# A minibinder against a Corynebacterium DUF3109 protein

The starting design was a 92-residue minibinder that lay across the strands and N-terminal segment of its target, a DUF3109 family protein from Corynebacterium.

Target sequence, possibly one domain of the protein: MNNTTVFLGYPHGTNAATSIENGTELNPDFPREWFEVYNPDDPFHLFTFDVTWLASYYQCGYGTTCQGIDGTPSHGCCPHGAFLVDAAERRNLTALVPQLTRSEWEKYTDEPEGWMEWDEIDDEPNPKTAVVDGMCIFANSASFPGGAGCALHLHALNNGLDPVQVKPEVCWQLPLRRLEDYEDRADGSEILHTTITEYIRRGWGDGGEDFTWYCTTNPACHNAAEPLWKTAKSELITMCGEKVYALLADFMKSRGTPTAVHPASANRVPGRESGER

Starting binder sequence: DDVSITAHRTKDFVEFIIRYGNHLHELDLYNPNLSDEEVDELKKRLKQRIRAVLDDDDDDDSDSILYVIYLILKEYGQDTTLINSNGDIIAA

Modelled complex:
């Protein structure tokens, strides 16, 4: 029968629990500091930001420190490709993919729909990026001359585009997690409450417990030169808009001593990604 | 105040995201017959009880809050298990 489990960590015997026991990842049970602000353009839309996470020095280490969620570094977090969220996203990629070059895309194909496949969600076929050799067709390996990472991301950079305009939504949001629900206030009004926080293992559902390796609470992945709220500016603006982002940025610049520092960042080695001196 | 609860229905369960003070808890309630009204009532009860614990001057808010969450969810789930941050079963 179905069981409801209430827990802070992960059950013994899971890959998640093993990673914490081995000291690779930190225990998810740590304090967080929050910043709340209403959207200046919508008084019924509240945003709550995990500033412990957003002040962290996390960055994706694909091609360097990333070991891959299935334990294969070349797979990153993309071993299953990316489902496309709607027809507009599919049309955008259909128009964009022919513009990719062999210098940007390791698994280059000029077949019109060679980048896409269909898979089921709730017994219905849905379009997704194809999986080739156990990874997303757009994932470049570390040995690729254009560098490890997403070919769509690289194409955006080469053409002065913002990666959020190019990459599938499920790809560019990670590891930021946006959660939304409605709440009733004491005065009887209803608000939309958007929370932007860390995409920890549990955010992946039951699959997250089974990941051989994961990055967000791993100190080895907290090696950026700038805090996440700066390096993920484009993603945050896409999620909350420019005015709300500006309020977040003002808060981050003016905050006093943090009350809750992300523990994976507390032990970081400054300057690793900007070249050690 | 500093208590926020959101609920996200999937095919097989309702995912609850519970934020209070400096804590975030994510859990899945596997009860496919739980109505939208029951989810709303559960959010209301959880928020009220968590606020009551936070207003009490306890030092260990995390353990007290988890136990309150466990007790409430047990009323809505058939086999509810509390697992601590070390992975140990401490109530069932």
């Amino acid at each position: 029968m179905n069981n409801t489990t209430v827990f802070l960590g992960y059950p013994h015997g899971t890959n998640a629990a093993t990673s914490i026991e081995n000291g690779t990842e930190l225990n998810p049970d740590f304090p967080r500091e929050w910043f709340e602000v209403y959207n200046p353009d919508d008084p019924f839309h509240l945003f709550t930001f995990d500033v412990t996470w957003l002040a962290s020095y996390y960055q994706c280490g694909y091609g360097t420190t990333c070991q891959g969620i299935d334990g294969t570094p070349s797979h990153g977090c993309c071993p299953h490709g990316a489902f496309l969220v709607d027809a507009a996203e599919r049309r955008n990629l259909t128009a964009l993919v022919p513009q990719l070059t062999r210098s940007e895309w390791e698994k280059y194909t000029d077949e019109p729909e060679g980048w896409m496949e269909w898979d089921e969600i709730d017994d219905e076929p849905n379009p997704k990026t194809a999986v080739v050799d156990g990874m997303c067709i757009f994932a470049n390996s570390a040995s690729f001359p254009g560098g490890a990472g997403c070919a769509l991301h690289l194409h955006a950079l080469n053409n002065g585009l913002d990666p959020v305009q190019v990459k599938p939504e499920v790809c560019w949001q990670l590891p930021l997690r946006r959660l939304e629900d409605y709440e009733d206030r004491a005065d009887g009004s209803e608000i939309l409450h958007t929370t932007i926080t860390e995409y920890i293992r549990r955010g992946w559902g039951d699959g997250g417990e089974d990941f051989t390796w994961y990055c967000t609470t791993n100190p080895a992945c907290h090696n950026a030169a700038e805090p996440l709220w700066k390096t993920a500016k484009s993603e945050l603006i896409t999620m909350c808009g420019e005015k709300v982002y500006a309020l977040l940025a003002d808060f981050m610049k003016s905050r006093g001593t943090p009350t809750a520092v992300h523990p994976a960042s507390a032990n970081r080695v400054p300057g690793r990604e900007s070249g050690e001196r | 105040d500093d208590v926020s609860i959101t609920a996200h229905r999937t095919k097989d369960f309702v995912e609850f995201i519970i934020r209070y003070g400096n804590h975030l808890h994510e859990l899945d309630l596997y009860n496919p017959n739980l109505s939208d009204e029951e989810v709303d009532e559960l959010k209301k009860r959880l928020k009220q009880r968590i606020r009551a614990v936070l207003d009490d001057d306890d030092d260990d808010d995390s353990d007290s809050i988890l136990y309150v969450i466990y007790l409430i969810l047990k009323e809505y789930g058939q086999d509810t298990t509390l697992i601590n941050s070390n992975g140990d079963i401490i109530a069932a």

The binder's fourth strand paired with the backbone of target Thr4, Val6 and Leu8. Its first three strands covered target Trp34 and Leu179, with salt bridges nearby to target Glu36, Arg177, Asp181 and Glu183. All structures and binding outcomes here were predicted by computer, not measured.

## Isoleucine 69 to methionine, aspartate 88 to histidine

Binder Ile69, in the second helix, rested on target Val6, and binder loop residue Asp88 hydrogen-bonded to target His12. Predicted binding after the two mutations was reduced, and the starting design remained the running best. The mutant could not be placed reliably, so no contacts explained the loss.

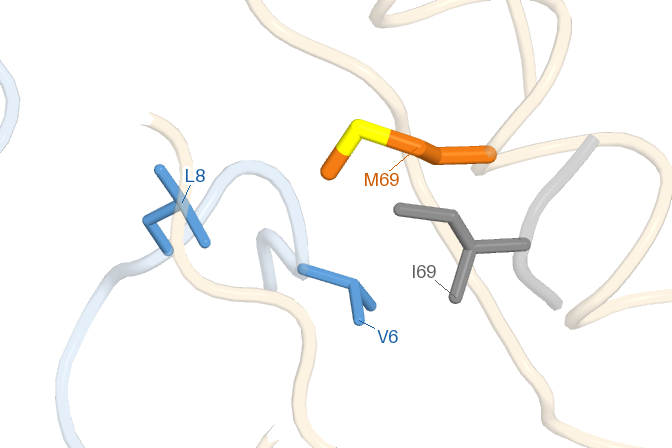
Isoleucine 69 to methionine near target Val6 and Leu8, with the old side chain gray, the new one orange and target residues blue. Throughout, dashed lines are the polar contacts of just the one model drawn; the text counts only contacts that most of the models share.

## Threonine 6 to valine, serine 85 to tyrosine

Binder Thr6, in the first strand, touched target Asp181. Binder Ser85, in a loop, met target Leu8 and Asp29 and made a backbone hydrogen bond to Asn27. Compared with the running best, this mutant showed a large loss of predicted affinity. Its placement was uncertain, and this pair alone could not show which mutation was responsible.

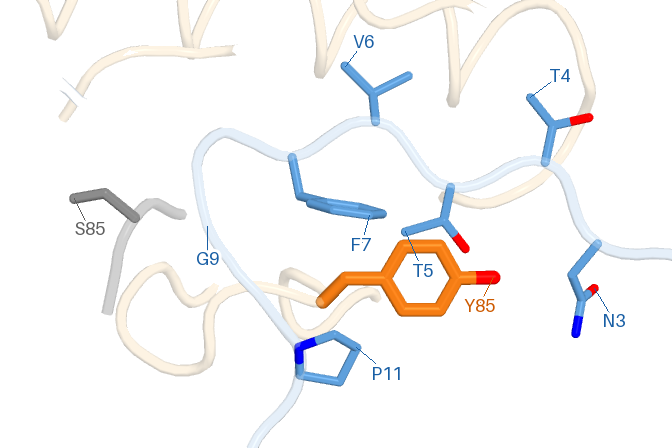
Serine 85 to tyrosine, overlaid on the earlier pose, with target Asn3 through Phe7, Gly9 and Pro11.

## Isoleucine 17 to methionine, asparagine 84 to glutamine

Binder Ile17, in the second strand, sat against target Leu179, while binder loop residue Asn84 only grazed target Leu8 and Gly9. The mutations greatly weakened modelled binding and left no dependable pose. Losing a branched, strand-favoring side chain beside target Leu179 may have mattered, but that change was not isolated.

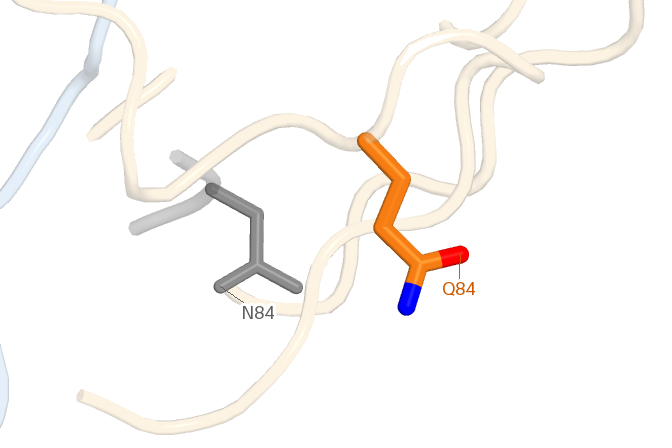
Asparagine 84 to glutamine, overlaid on the earlier pose, with no target residue near enough to draw.

## Tyrosine 70 to phenylalanine, glycine 77 to leucine

Binder Tyr70, in the second helix, had no consistent target contact, and binder Gly77 brushed target Thr4 from a loop. With both mutations present, the binder's hold was predicted to loosen sharply. No clear arrangement emerged. Glycine permits turns that leucine resists, so strain in the binder's own fold was one possibility.

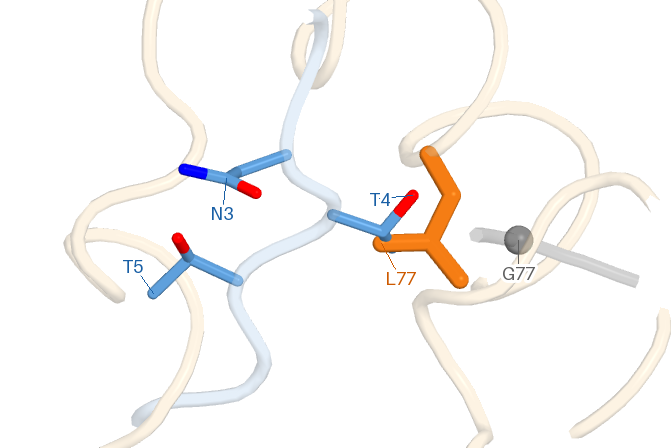
Glycine 77 to leucine, superimposed on the earlier pose, with target Asn3, Thr4 and Thr5.

## Threonine 6 to methionine, serine 85 to tryptophan

Larger side chains replaced binder Thr6, beside target Asp181, and binder Ser85, beside target Leu8, Asn27 and Asp29. Computed binding afterward was greatly reduced. The complex was too uncertain to show whether either side chain fitted.

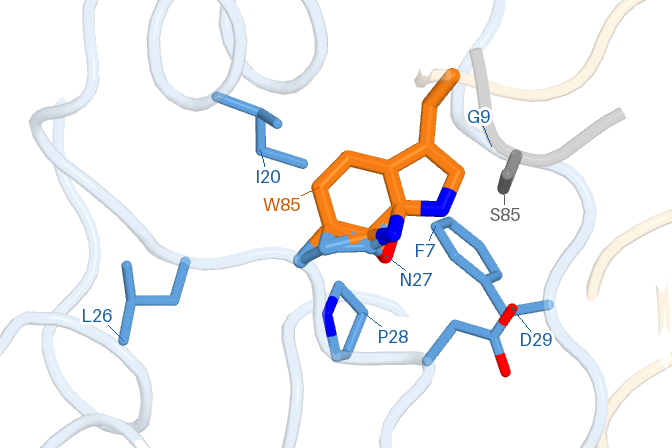
Serine 85 to tryptophan among target Phe7, Gly9, Ile20 and Leu26 through Asp29.

## Leucine 66 to threonine, glycine 77 to leucine

Binder Leu66, in the second helix, leaned on target Leu8, and binder Gly77 lay at the edge of target Thr4. Relative to the running best, the mutant lost much of its predicted affinity. It had no trustworthy placement; a smaller hydrophobic contact or a strained loop could have contributed.

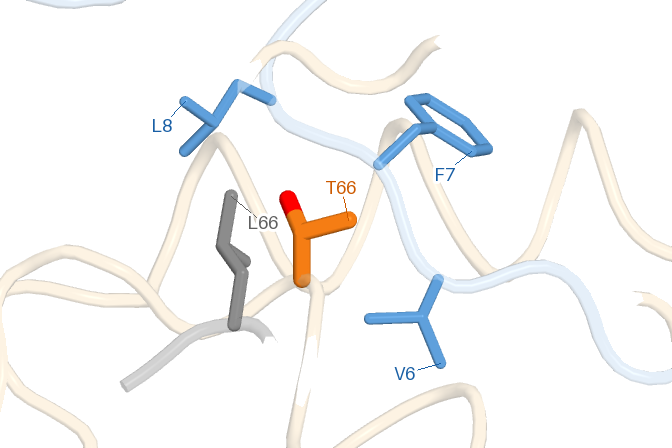
Leucine 66 to threonine, overlaid on the earlier pose, with target Val6, Phe7 and Leu8.

## Histidine 8 to phenylalanine, asparagine 22 to methionine

Binder His8, in the first strand, contacted target Leu179 and Glu180. Binder loop residue Asn22 lay against target Pro31 and Arg32, pairing with the latter's backbone. These mutations weakened predicted binding severely. Both removed polar groups, but without a credible pose the cause stayed open.

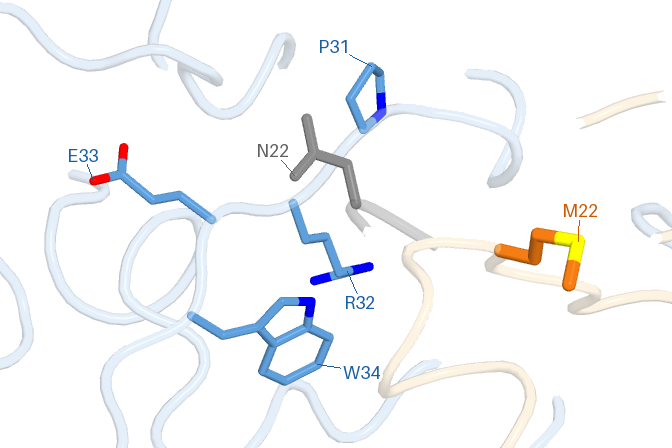
Asparagine 22 to methionine, superimposed on the earlier pose, with target Pro31 through Trp34.

## Threonine 6 to valine

Binder Thr6, next to target Asp181, was now mutated alone. With valine there, the binder's hold was expected to loosen greatly, and no reliable complex was found. Valine has a methyl where threonine has a hydroxyl, suggesting that polarity mattered here, which also fitted the methionine mutant. This mutation could by itself account for the earlier loss when it was paired with binder Tyr85.

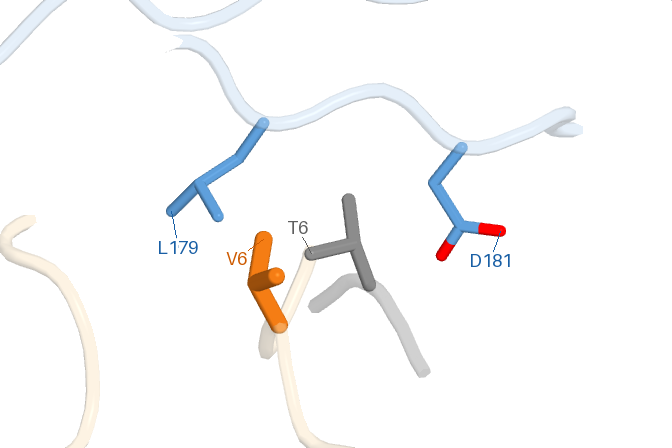
Threonine 6 to valine beside target Leu179 and Asp181.

## Leucine 66 to phenylalanine, aspartate 79 to glutamine

Binder Leu66 touched target Leu8, and binder loop residue Asp79 paired with the backbone of target Thr4. Modelled binding after these mutations fell steeply, with the pose unresolved. Both smaller and larger replacements for binder Leu66 had now accompanied losses, hinting at a size preference, though neither was tested alone.

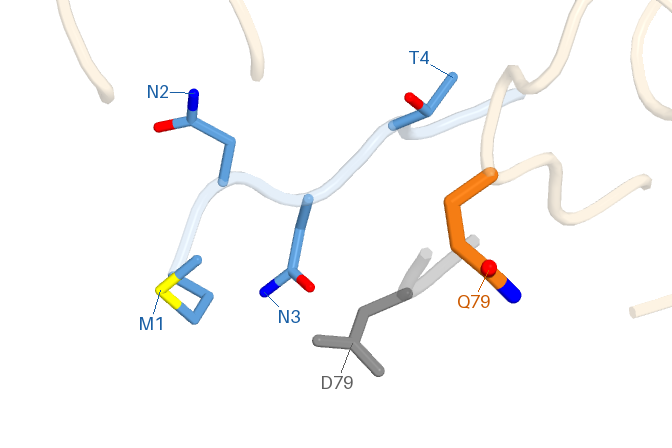
Aspartate 79 to glutamine, overlaid on the earlier pose, with target Met1 through Thr4.

## Glutamate 15 to arginine, serine 85 to tyrosine

Binder Glu15, in the second strand, formed a salt bridge with target Arg177, while binder Ser85 met target Leu8, Asn27 and Asp29. Compared with the running best, still the starting design, this mutant gained predicted affinity, and both mutations were carried forward.

Binder Tyr85 lay against target Leu8, Gly9, Asn27 and Asp29. Binder Arg15 rested on target Arg202 and hydrogen-bonded to its backbone, despite the nearby positive charges of target Arg177 and Arg202. Binder Leu29 and Tyr30 lost contacts with target Thr4. The ring's broader surface and the new hydrogen bond may have outweighed those costs, but neither mutation could be credited separately.

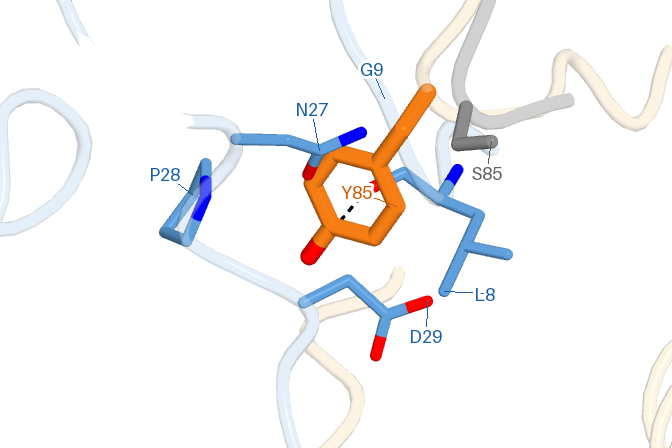
Serine 85 to tyrosine with target Leu8, Gly9, Asn27, Pro28 and Asp29.

## Aspartate 2 to serine

Binder Asp2, in the N-terminal loop, had no lasting contact with the target. The mutation strengthened predicted binding and joined the running best.

Binder Ser2 hydrogen-bonded to target Glu36, plausibly because a neutral hydroxyl could approach a carboxylate that would repel aspartate. The binder's first strand also changed contacts. Its Ser4 traded hydrogen bonds with target Glu183 and His193 for packing against His193, and its Ile5 gained a backbone hydrogen bond to target Asp181. Its Thr6 left target Asp181 and bonded to the backbone of target Glu180.

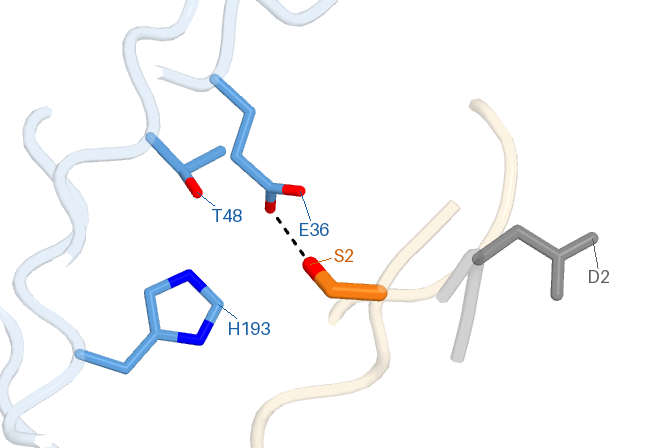
Aspartate 2 to serine with target Glu36, Thr48 and His193.

## Asparagine 22 to arginine

Binder Asn22 touched target Pro31 and paired with the backbone of target Arg32. With arginine there, the predicted hold stayed about the same, and the mutation was not kept. Binder Arg22 preserved both contacts and added a hydrogen bond to the backbone of target Thr259. The newly gained contacts of binder Ser4, Ile5 and Thr6 disappeared, perhaps cancelling any benefit.

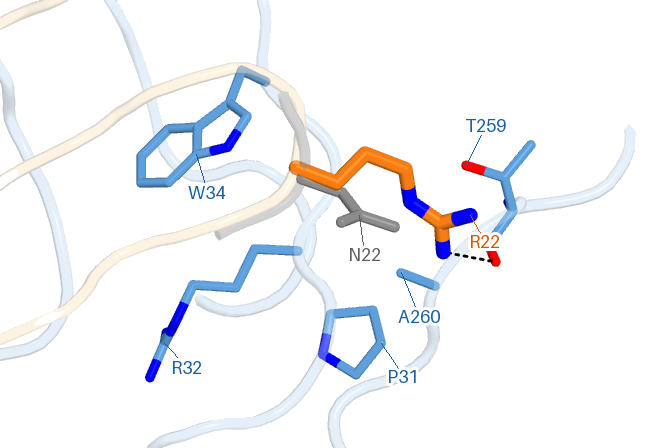
Asparagine 22 to arginine with target Pro31, Arg32, Trp34, Thr259 and Ala260.

## Isoleucine 5 to tyrosine, arginine 19 to tyrosine

Binder Ile5 made a backbone hydrogen bond to target Asp181. Binder Arg19, in the second strand, lay across target Trp34 and Thr48 and formed a salt bridge with Glu36. Predicted binding after these mutations was much reduced, and the mutant could not be positioned with confidence. Tyrosine cannot supply that salt bridge, a plausible cost, although added bulk at binder position 5 could also have contributed.

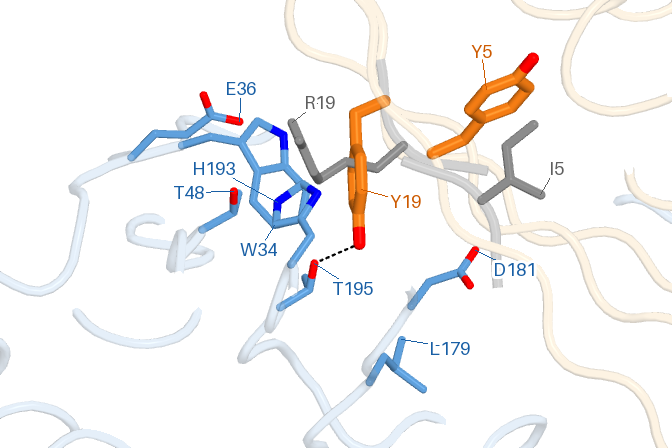
Arginine 19 to tyrosine and isoleucine 5 to tyrosine, with target residues including Trp34, Glu36, Leu179 and Asp181.

## Aspartate 12 to lysine, isoleucine 83 to valine

Binder loop residue Asp12 sat near the like charge of target Asp206. Binder Ile83, in the fourth strand, paired with the backbone of target Val6 and Leu8 and touched Phe7. Against the running best, the mutant showed a gain in computed affinity, and both mutations were kept.

Binder Val83 retained those contacts, while binder Lys12 only skimmed target Asp206 and Glu209. Elsewhere, binder Leu24 reached target Thr197, and binder Tyr30 paired with the backbone of target Thr5. Relief of charge repulsion was a reasonable explanation, though the mutations were not separated.

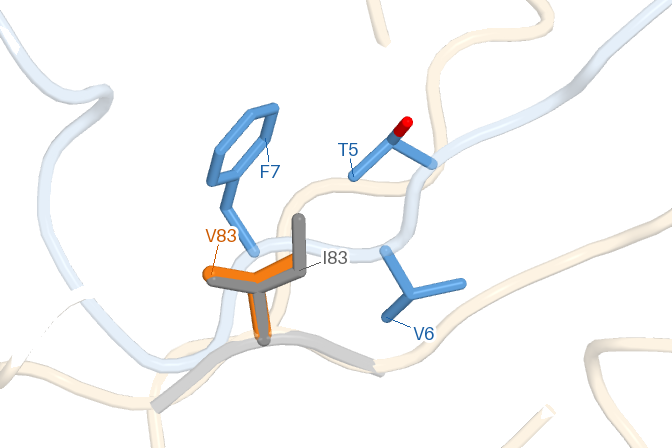
Isoleucine 83 to valine beside target Thr5, Val6 and Phe7.

## Histidine 25 to alanine, glutamine 78 to tyrosine

Binder His25, in the third strand, contacted target Leu8 and hydrogen-bonded to Asp29. Binder loop residue Gln78 touched target Asn2 and paired with the backbone of Thr4. The mutations greatly weakened predicted binding and were dropped.

Binder Ala25 scarcely reached target Leu8, and binder Tyr78 lay against target Asn2 and Thr4 without the backbone bond. Binder Leu29 and Asp79 gained contacts at the target's N-terminus, but binder Asp28 and Tyr30 lost their pairing with target Phe7 and Thr5, and binder Leu24 left target Thr197. The missing histidine contacts and disturbed strand pairing may both have mattered.

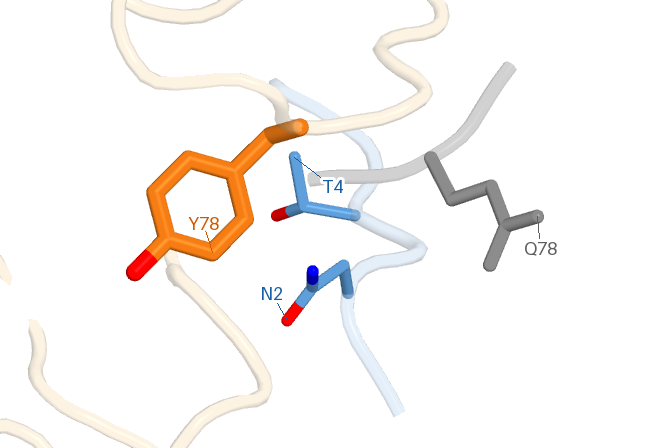
Glutamine 78 to tyrosine beside target Asn2 and Thr4.

## The resulting design and what the target wants

The overall best design carried aspartate 2 to serine, aspartate 12 to lysine, glutamate 15 to arginine, isoleucine 83 to valine and serine 85 to tyrosine. It was predicted to bind far better than the start, with a confidently modelled interface.

Final binder sequence: DSVSITAHRTKKFVRFIIRYGNHLHELDLYNPNLSDEEVDELKKRLKQRIRAVLDDDDDDDSDSILYVIYLILKEYGQDTTLVNYNGDIIAA

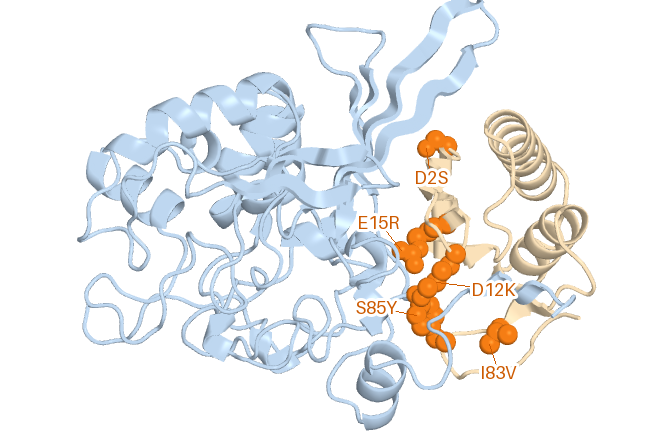
The whole final complex, with the target pale blue, the binder pale orange and side chains that differ from the start as orange spheres.

The predictions favored backbone pairing along target Thr4 through Leu8, supplied by binder positions 28, 30, 78, 81 and 83, with binder leucines covering target Val6 and Leu8. They favored tyrosine at binder position 85, which finally reached target Tyr10, Ile20 and Pro28 as well, together with arginine at 15, bonded to the backbone of target Arg202 and Gly205. Small hydroxyl side chains suited binder positions 2 and 6, near target Glu36 and Glu180. Less certainly, since the evidence came from paired mutations, the predictions favored keeping the binder's aliphatic Ile17 and Leu66, positive Arg19, hydrogen-bonding His25 and flexible Gly77.

The clearest thing to avoid was valine at binder position 6. The predictions also leaned against aspartate at binder position 2, possibly at 12 too, and against changes that disturbed pairing with the target's N-terminal strand.